User: A tryptophan, the largest of the side chains, marks a site on this virulence factor domain-containing protein from Actinomycetota.

The target: MSRRRTAELVVIWWRDIPAQVNAQLGRERHQIVLPERFQRAIDRAKRKAGITTAAADVAQWRRRSRPLTGDPAEAAAGEARRLEELYDRSRLARIAANGGHDPAGAESPHDTAPAASSPTPPSPEEIP

The starting minibinder: ELESLLELIELIAERLLELFFPDDDDDDDDDDYYYFFIRLTMIFGGRRFDLYVYLWSLGGRPTYRVVIEERRRRQ

Predicted structure:
Amino acid sequence: MSRRRTAELVVIWWRDIPAQVNAQLGRERHQIVLPERFQRAIDRAKRKAGITTAAADVAQWRRRSRPLTGDPAEAAAGEARRLEELYDRSRLARIAANGGHDPAGAESPHDTAPAASSPTPPSPEEIP
Amino acid sequence: ELESLLELIELIAERLLELFFPDDDDDDDDDDYYYFFIRLTMIFGGRRFDLYVYLWSLGGRPTYRVVIEERRRRQ
């Protein structure tokens, strides 16, 4: 298992605000820093949350990763576009005003319909 | 004053390195080479500064660089 060719997609967050997408497979690396409005939302959230020391700021950063298959460059670009659409200006403003916490952290407005008791429509689980 | 700022930046960078390059027992391969860019905001002496923190891991050794910029251009 020395050289797994599984690409990994990493998104860096400050609380509930994303800042950067990285995808890597071996030596192929793709980094996309999200548009400046994301950093401005983070800065606003810091002020709203009363985070005035850099140490407190650092404690809010998180690294979230998931494995991916396929082309890392396309995955990074796709995730960046997805985040830009999901976190439009009004959503970022709301999260920033709430100190960086997203009350609707379920992301349901964009993706799958609320799947609590409803079955997911056609999921091809029959995979060999 | 300046020395205090530099010590604070160093502590911040070490924290970020631990966060983004967790020290696990499986450091058998250094092919995983991530590059993270983080911008922090700091108020020091009543003035606002942006810290541009670049983090990467090279051969299992986390490394950083910090650039400081005052954020005060004509609004």

How do they meet?

Model: The binder's first helix and first strand lie against that tryptophan, target W61, and the nonpolar target residues I12, A54 and V58. Every structure and outcome here is computed, so each verdict rests on a predicted interface and none on an experiment.

User: What does the first trial, Y34M/F36Y/L40K, do?

Model: It is expected to give a much weaker binder. Originally, binder loop residue Y34 rests on target Q24, while in the first strand F36 meets target V10, I12 and N22, and L40 meets target D57, V58 and W61. The variant cannot be placed reliably. Burying lysine's charge may be costly, but the mutations are not separated.

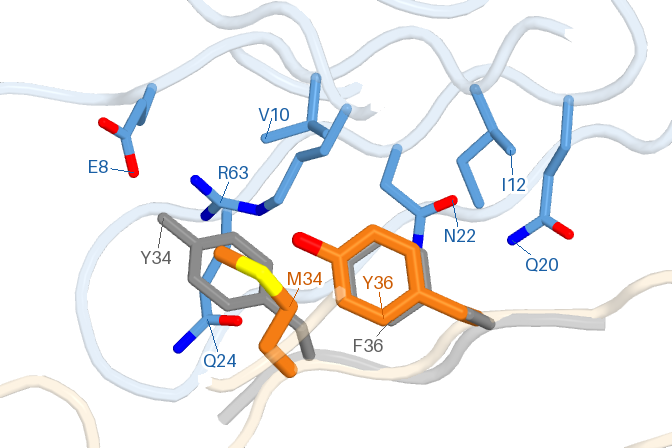
F36Y and Y34M, overlaid on the earlier pose near target I12, N22 and Q24, with old side chains gray, new ones orange and target residues blue. Dashes in these pictures mark polar contacts in a single prediction; the text follows the consensus of the predictions, so the two can differ.

User: And Y34T/F37Y/L40M?

Model: A weaker binder than the start is expected. Binder F37 had a backbone hydrogen bond with target Q20, which tyrosine could in principle keep. The new pose is too uncertain to show what becomes of it, or of the packing at binder positions 34 and 40.

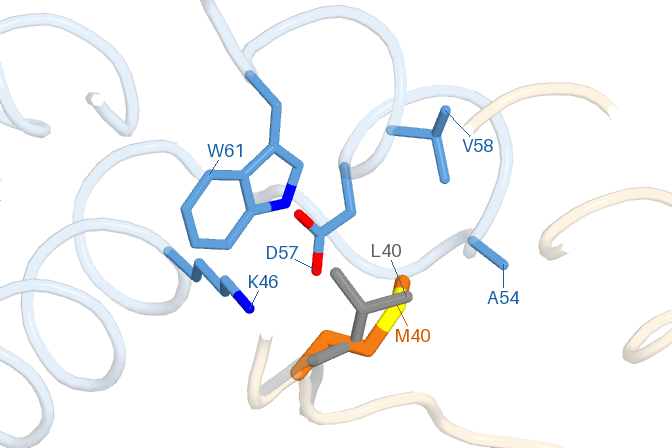
L40M beside target D57, V58 and W61.

User: What about Y33H/Y35T/L40K?

Model: This variant is expected to bind far more weakly. Binder Y33 only grazed target Q24 and R29, whereas Y35 lay against target Q31 and had a backbone hydrogen bond with N22. No dependable pose emerges. Lysine at binder position 40 is again a suspect, though again in company.

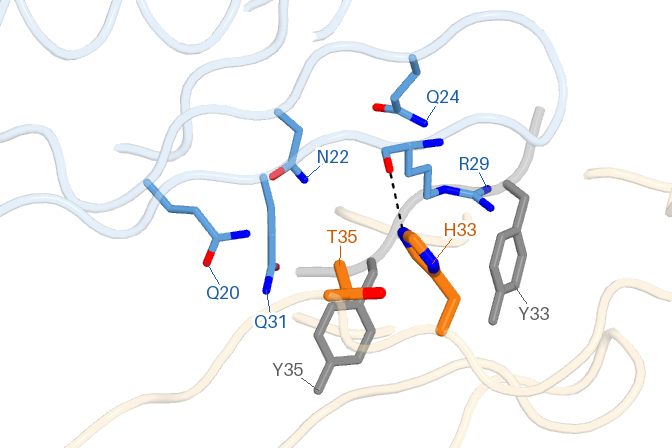
Y35T and Y33H near target N22, Q24, R29 and Q31.

User: How does L8Q/F20H/L40M fare?

Model: It is expected to be a weaker binder. In the binder's first helix, L8 brushed target A54, and F20 sat against target I12 and R63. Both become more polar, which may suit those nonpolar neighbors poorly, but the variant's placement is unresolved.

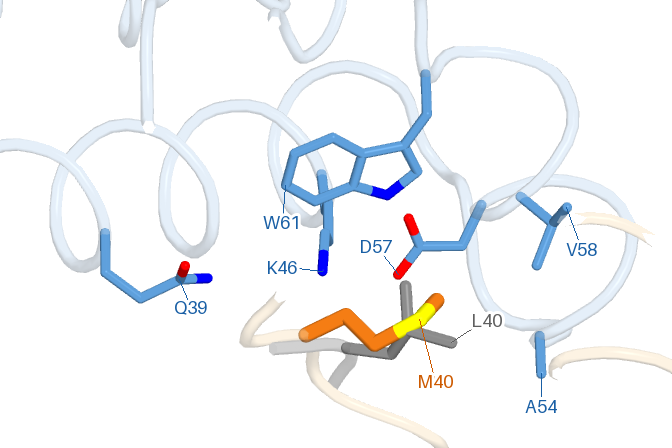
L40M, overlaid on the earlier pose by target D57, V58 and W61.

User: And F20L alone?

Model: Predicted binding is about the same, so the start remains the working design. Leucine scarcely reaches target I12 and R63, where the ring packed. Binder P22 gains contact with target R63, while binder T41 loses its hydrogen bond to target D43. The gain may offset the losses.

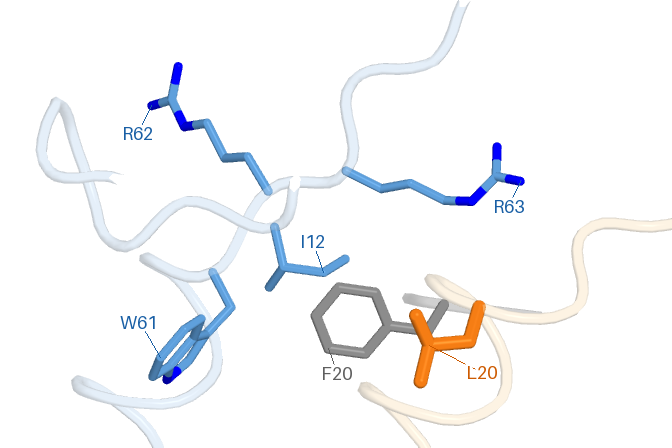
F20L beside target I12, W61 and R63.

User: What comes of D50R/P62L?

Model: A stronger binder is expected, and it becomes the working design. These positions, in the binder's second and third strands, have no lasting target contact before or after. Elsewhere, binder F20 gains a backbone hydrogen bond with target R63, and binder T41 loses its bond to target D43. The contacts leave the benefit largely unexplained.

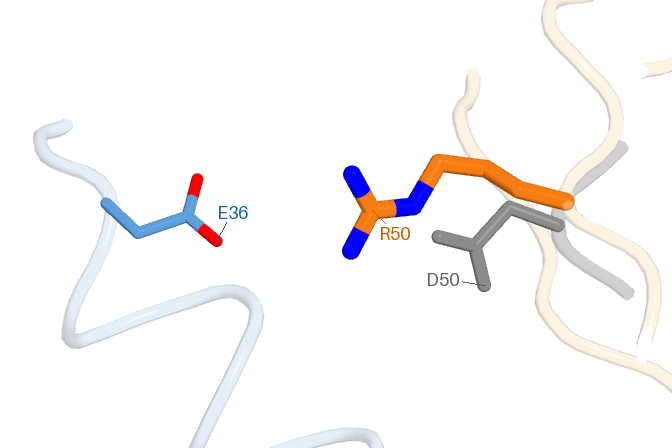
D50R with target E36.

User: What does F36Y do by itself?

Model: It is expected to make a stronger binder and is carried forward. The ring still lies on target I12 and N22, giving up V10 in this model, and gains a hydrogen bond to target R63. Tyrosine plausibly suits this mixed surface by pairing an aromatic face with a polar tip. The same mutation appeared in the first trial, so a combination can hide a useful change.

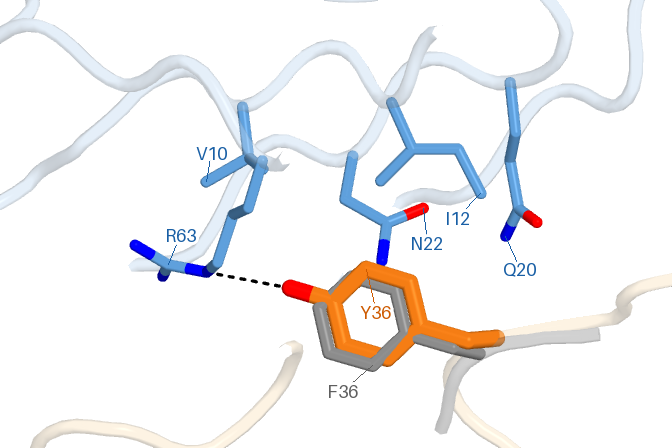
F36Y among target V10, I12, N22 and R63.

User: And F37K/I43D/S57R?

Model: The result is expected to be a stronger binder, and all three join the working design. Binder K37 keeps the backbone hydrogen bond with target Q20. Binder D43 keeps isoleucine's packing and backbone-to-backbone bond with target T52, and position 57, in the second strand, still has no regular partner. Binder loop residue D31 gains a salt bridge to target R29, which may help, but no single mutation can be credited.

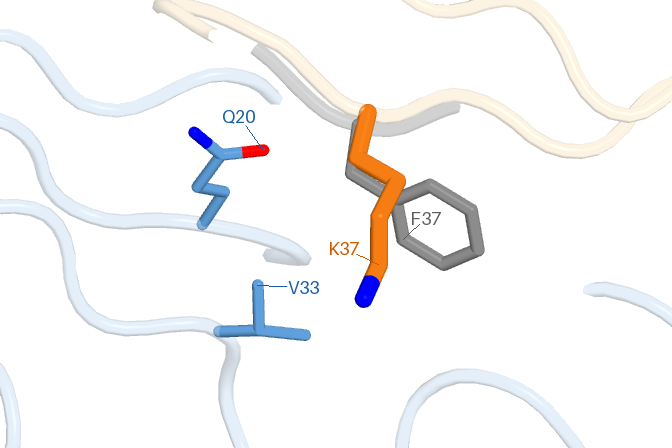
F37K near target Q20 and V33.

User: How about T41M?

Model: Expect a weaker binder. In the first strand, T41 had backbone hydrogen bonds with target A54 and D57. Methionine loses them and only skims target D43, K46 and D57, while binder D43 stops packing against target T52. Threonine's branched side chain favors extended strands, so it may hold this backbone in position.

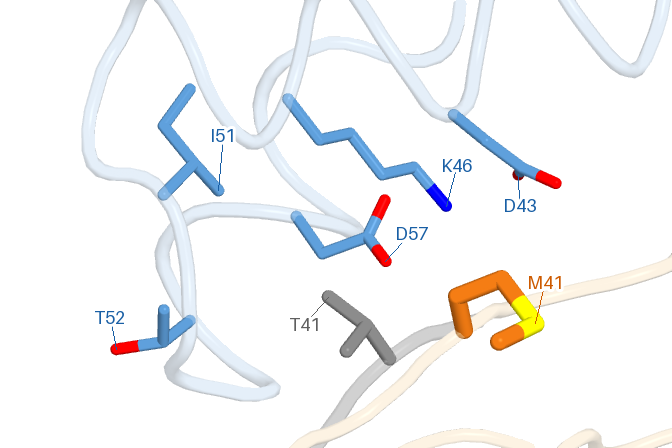
T41M near target D43, K46 and D57.

User: What happens with R15L/Y36Q?

Model: Binding is predicted to be much weaker. Binder helix residue R15 leaned on target V58, and Y36 covered target V10 and I12 while hydrogen bonding to R63. Glutamine can form hydrogen bonds but has no ring to cover that patch. This is only a possible cause, given a second mutation and no trustworthy pose.

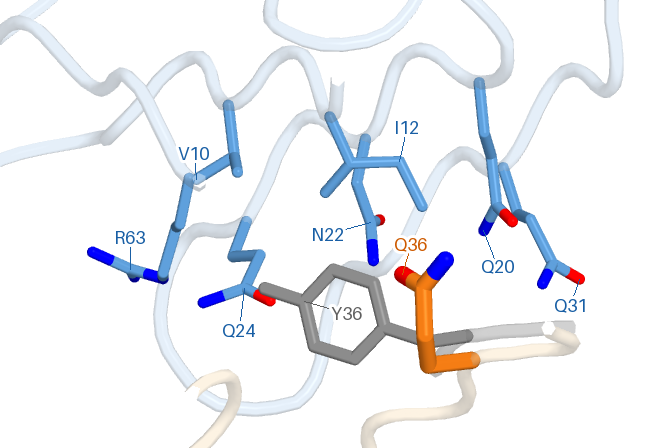
Y36Q, overlaid on the earlier pose near target V10, I12 and R63.

User: And L40M on its own?

Model: It is expected to be a weaker binder. Leucine touched target D57 and V58, whereas methionine keeps only D57. Other contacts shift too: binder L16 reaches target W61, but binder R39 loses its backbone hydrogen bond with target K46. Leucine's compact fork seems to fit better than a flexible chain, so being nonpolar is apparently not enough.

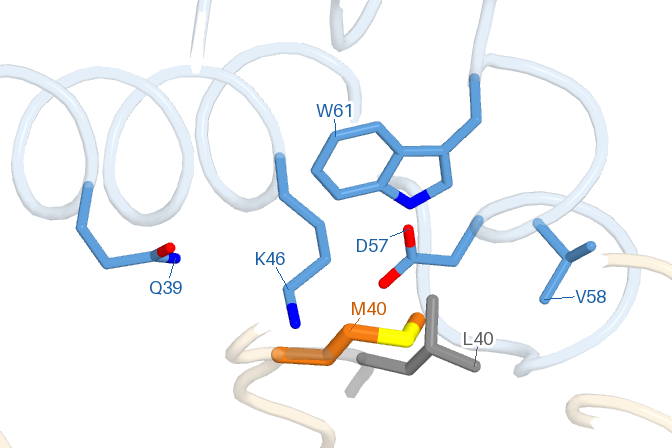
L40M with target K46, D57, V58 and W61.

User: What about F20Y/L40F?

Model: A far weaker binder is expected. Binder F20 nestled among target I12, W61 and R63, and L40 against target D57 and V58. Both replacements are larger and could crowd the interface, although the pose is too doubtful to confirm a clash.

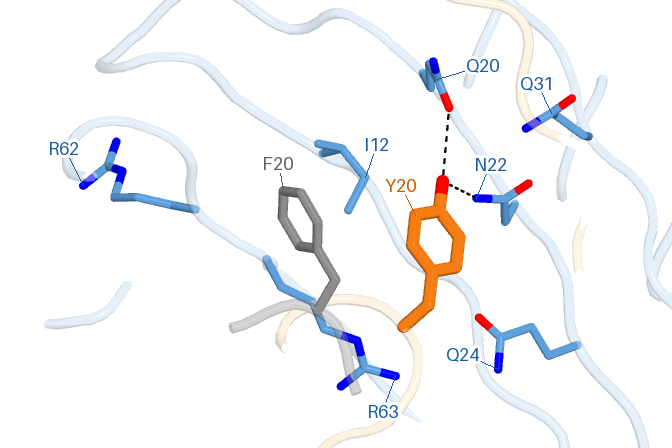
F20Y near target I12, Q20 and R63.

User: How does L19M/Y34K turn out?

Model: This pair is expected to bind much more weakly. Methionine preserves the binder helix's contact with target W61. In the loop, Y34 only grazed target Q31, while lysine rests on target Q24 and brings its positive charge near target R63. Repulsion may contribute, as may the lost backbone bond between binder T41 and target A54.

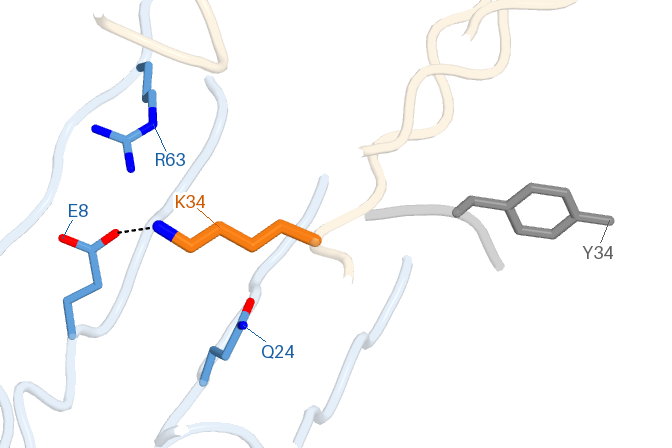
Y34K near target E8, Q24 and R63, with the old binder overlaid on the new pose.

User: And L16I/K37R/D43E?

Model: The prediction is a much weaker binder. Each residue keeps its target partner: V58, Q20 and T52, respectively. However, binder L19 slips from target W61 to V58, and binder P22 leaves target R63. Conservative swaps may thus disturb packing nearby, though which one does so here is unclear.

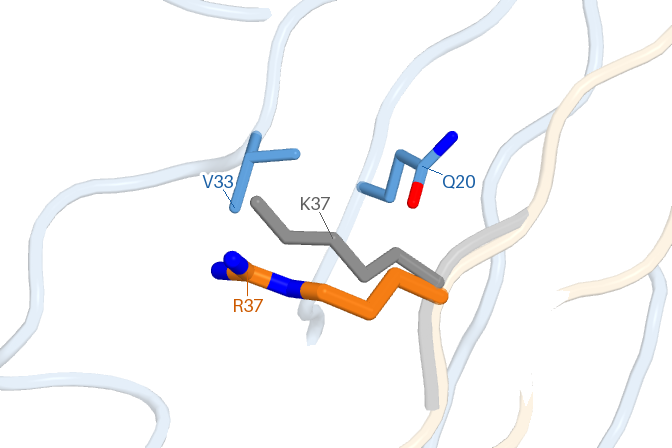
K37R beside target Q20 and V33.

User: What does D29E/Y35F/R50H do?

Model: It is expected to yield a weaker binder. Binder loop position 29 loses its salt bridge to target R29. Binder F35 retains backbone hydrogen bonds with target Q20 and N22 but merely packs against Q31, where tyrosine had another. Binder position 50 loses a faint contact with target D43. The missing polar links are a plausible cause.

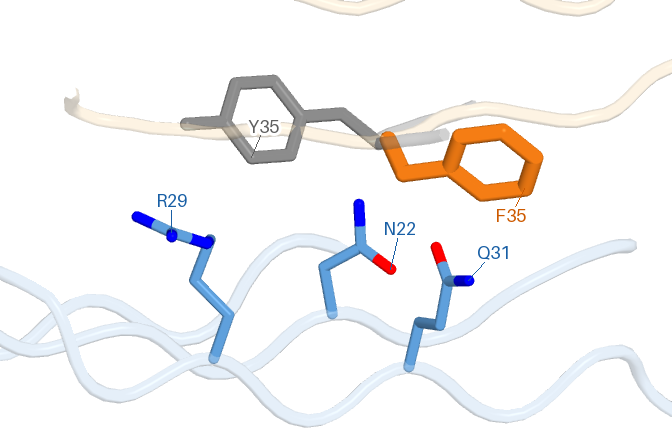
Y35F among target N22, R29 and Q31.

User: How about D30N/R39Q?

Model: Expected binding is essentially unchanged, and neither mutation is kept. Binder N30 brushes target G26 and R27, where aspartate had no settled contact. In the first strand, glutamine gives up arginine's salt bridge to target D43 but retains the packing against target Q39 and the backbone bond with K46. That bridge may be dispensable.

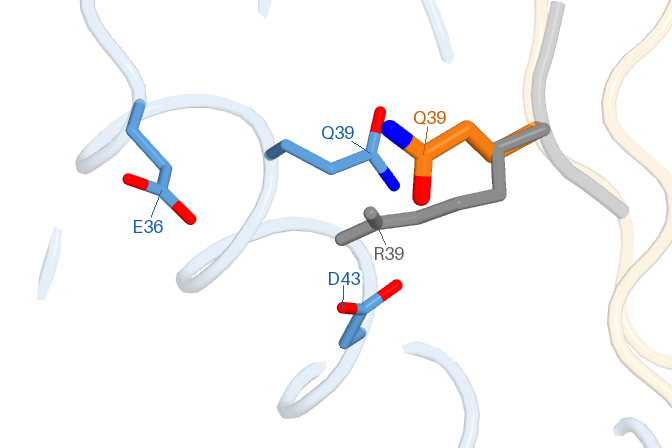
R39Q facing target E36, Q39 and D43.

User: And I12A in the binder?

Model: This is expected to be a stronger binder, and it becomes the working design. Isoleucine in the first helix pressed on target A54, A55 and V58, while alanine just reaches A54 and V58. Binder L16 now meets target W61, and binder D31 switches its salt bridge from target R29 to R27. The smaller side chain may let the helix settle against the tryptophan.

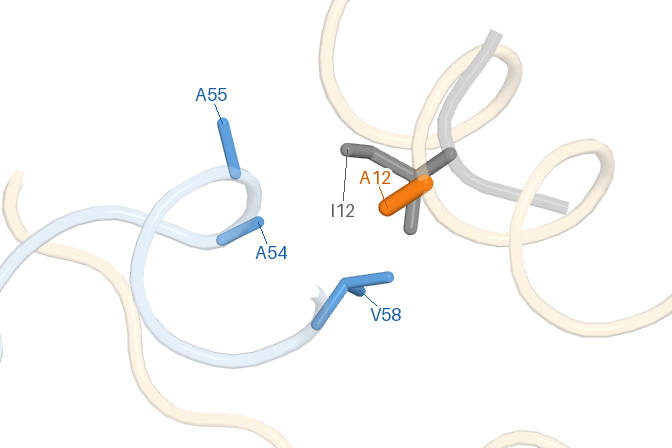
I12A opposite target A54, A55 and V58.

User: What comes of D28E/R39I/T41S?

Model: Comparable binding is predicted, so the working design stays. Binder loop position 28 still lacks a stable contact. Isoleucine drops the salt bridges to target E36 and D43 but keeps the Q39 and K46 contacts. Serine loses packing against target I51 while holding the backbone bond with D57. Backbone bonding may matter more than charge along this stretch.

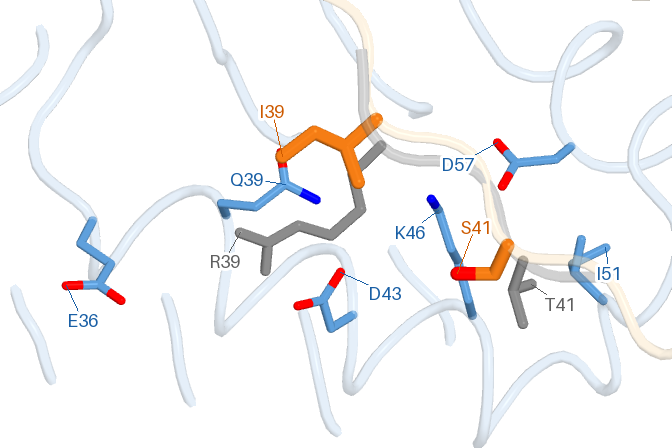
R39I and T41S near target E36, Q39, D43, I51 and D57.

User: And F20R/L40V?

Model: The variant is expected to be a far weaker binder. Arginine replaces a ring that lay on target I12, W61 and R63, and could repel R63. Valine may be too short to reach target D57 and V58 as leucine did. Without a reliable pose, both explanations remain inferences.

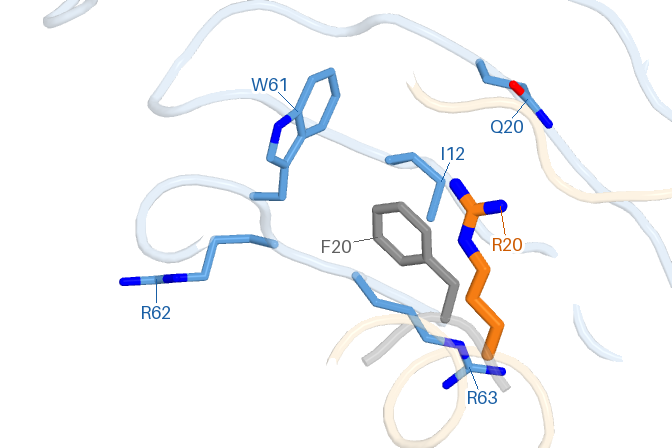
F20R near target I12, W61 and R63.

User: Which design comes out best overall?

Model: The one carrying I12A/F36Y/F37K/I43D/D50R/S57R/P62L. It is expected to be a much stronger binder than the start, and its interface is modelled with confidence.

Its sequence: ELESLLELIELAAERLLELFFPDDDDDDDDDDYYYYKIRLTMDFGGRRFRLYVYLWRLGGRLTYRVVIEERRRRQ

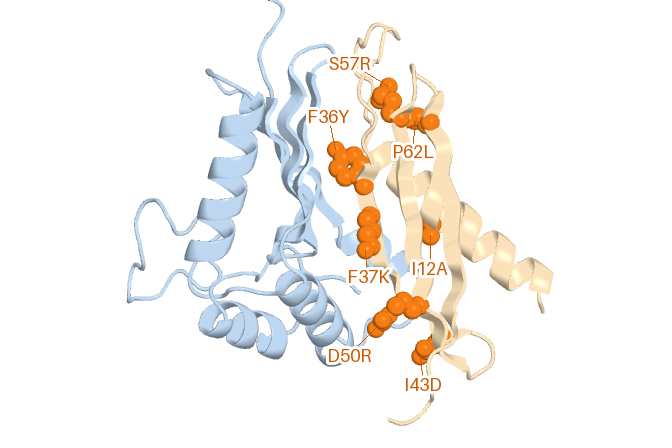
The final complex, with the target pale blue, the binder pale orange and side chains changed from the start as orange spheres.

User: So what does this target want from a binder?

Model: The predictions favor nonpolar cover for target I12, V58 and W61, supplied by binder L16, L19, F20, I38 and L40. Leucine is the preferred residue among those tried at binder position 40, and is tolerated at 20. Small alanine suits position 12, and tyrosine suits 36, although its hydrogen bond to target R63 comes and goes between models.

They also favor a first strand secured by backbone hydrogen bonds, running from binder Y35 to D43, with a small hydroxyl-bearing side chain at 41. Acidic loop residues complement target R27 and R29, while the charge at binder position 39 appears optional.

The predictions argue against methionine at binder positions 40 and 41. Less certainly, since these changes came in combinations, they disfavor losing the ring at 36 or placing positive charge at 20, 34 or 40.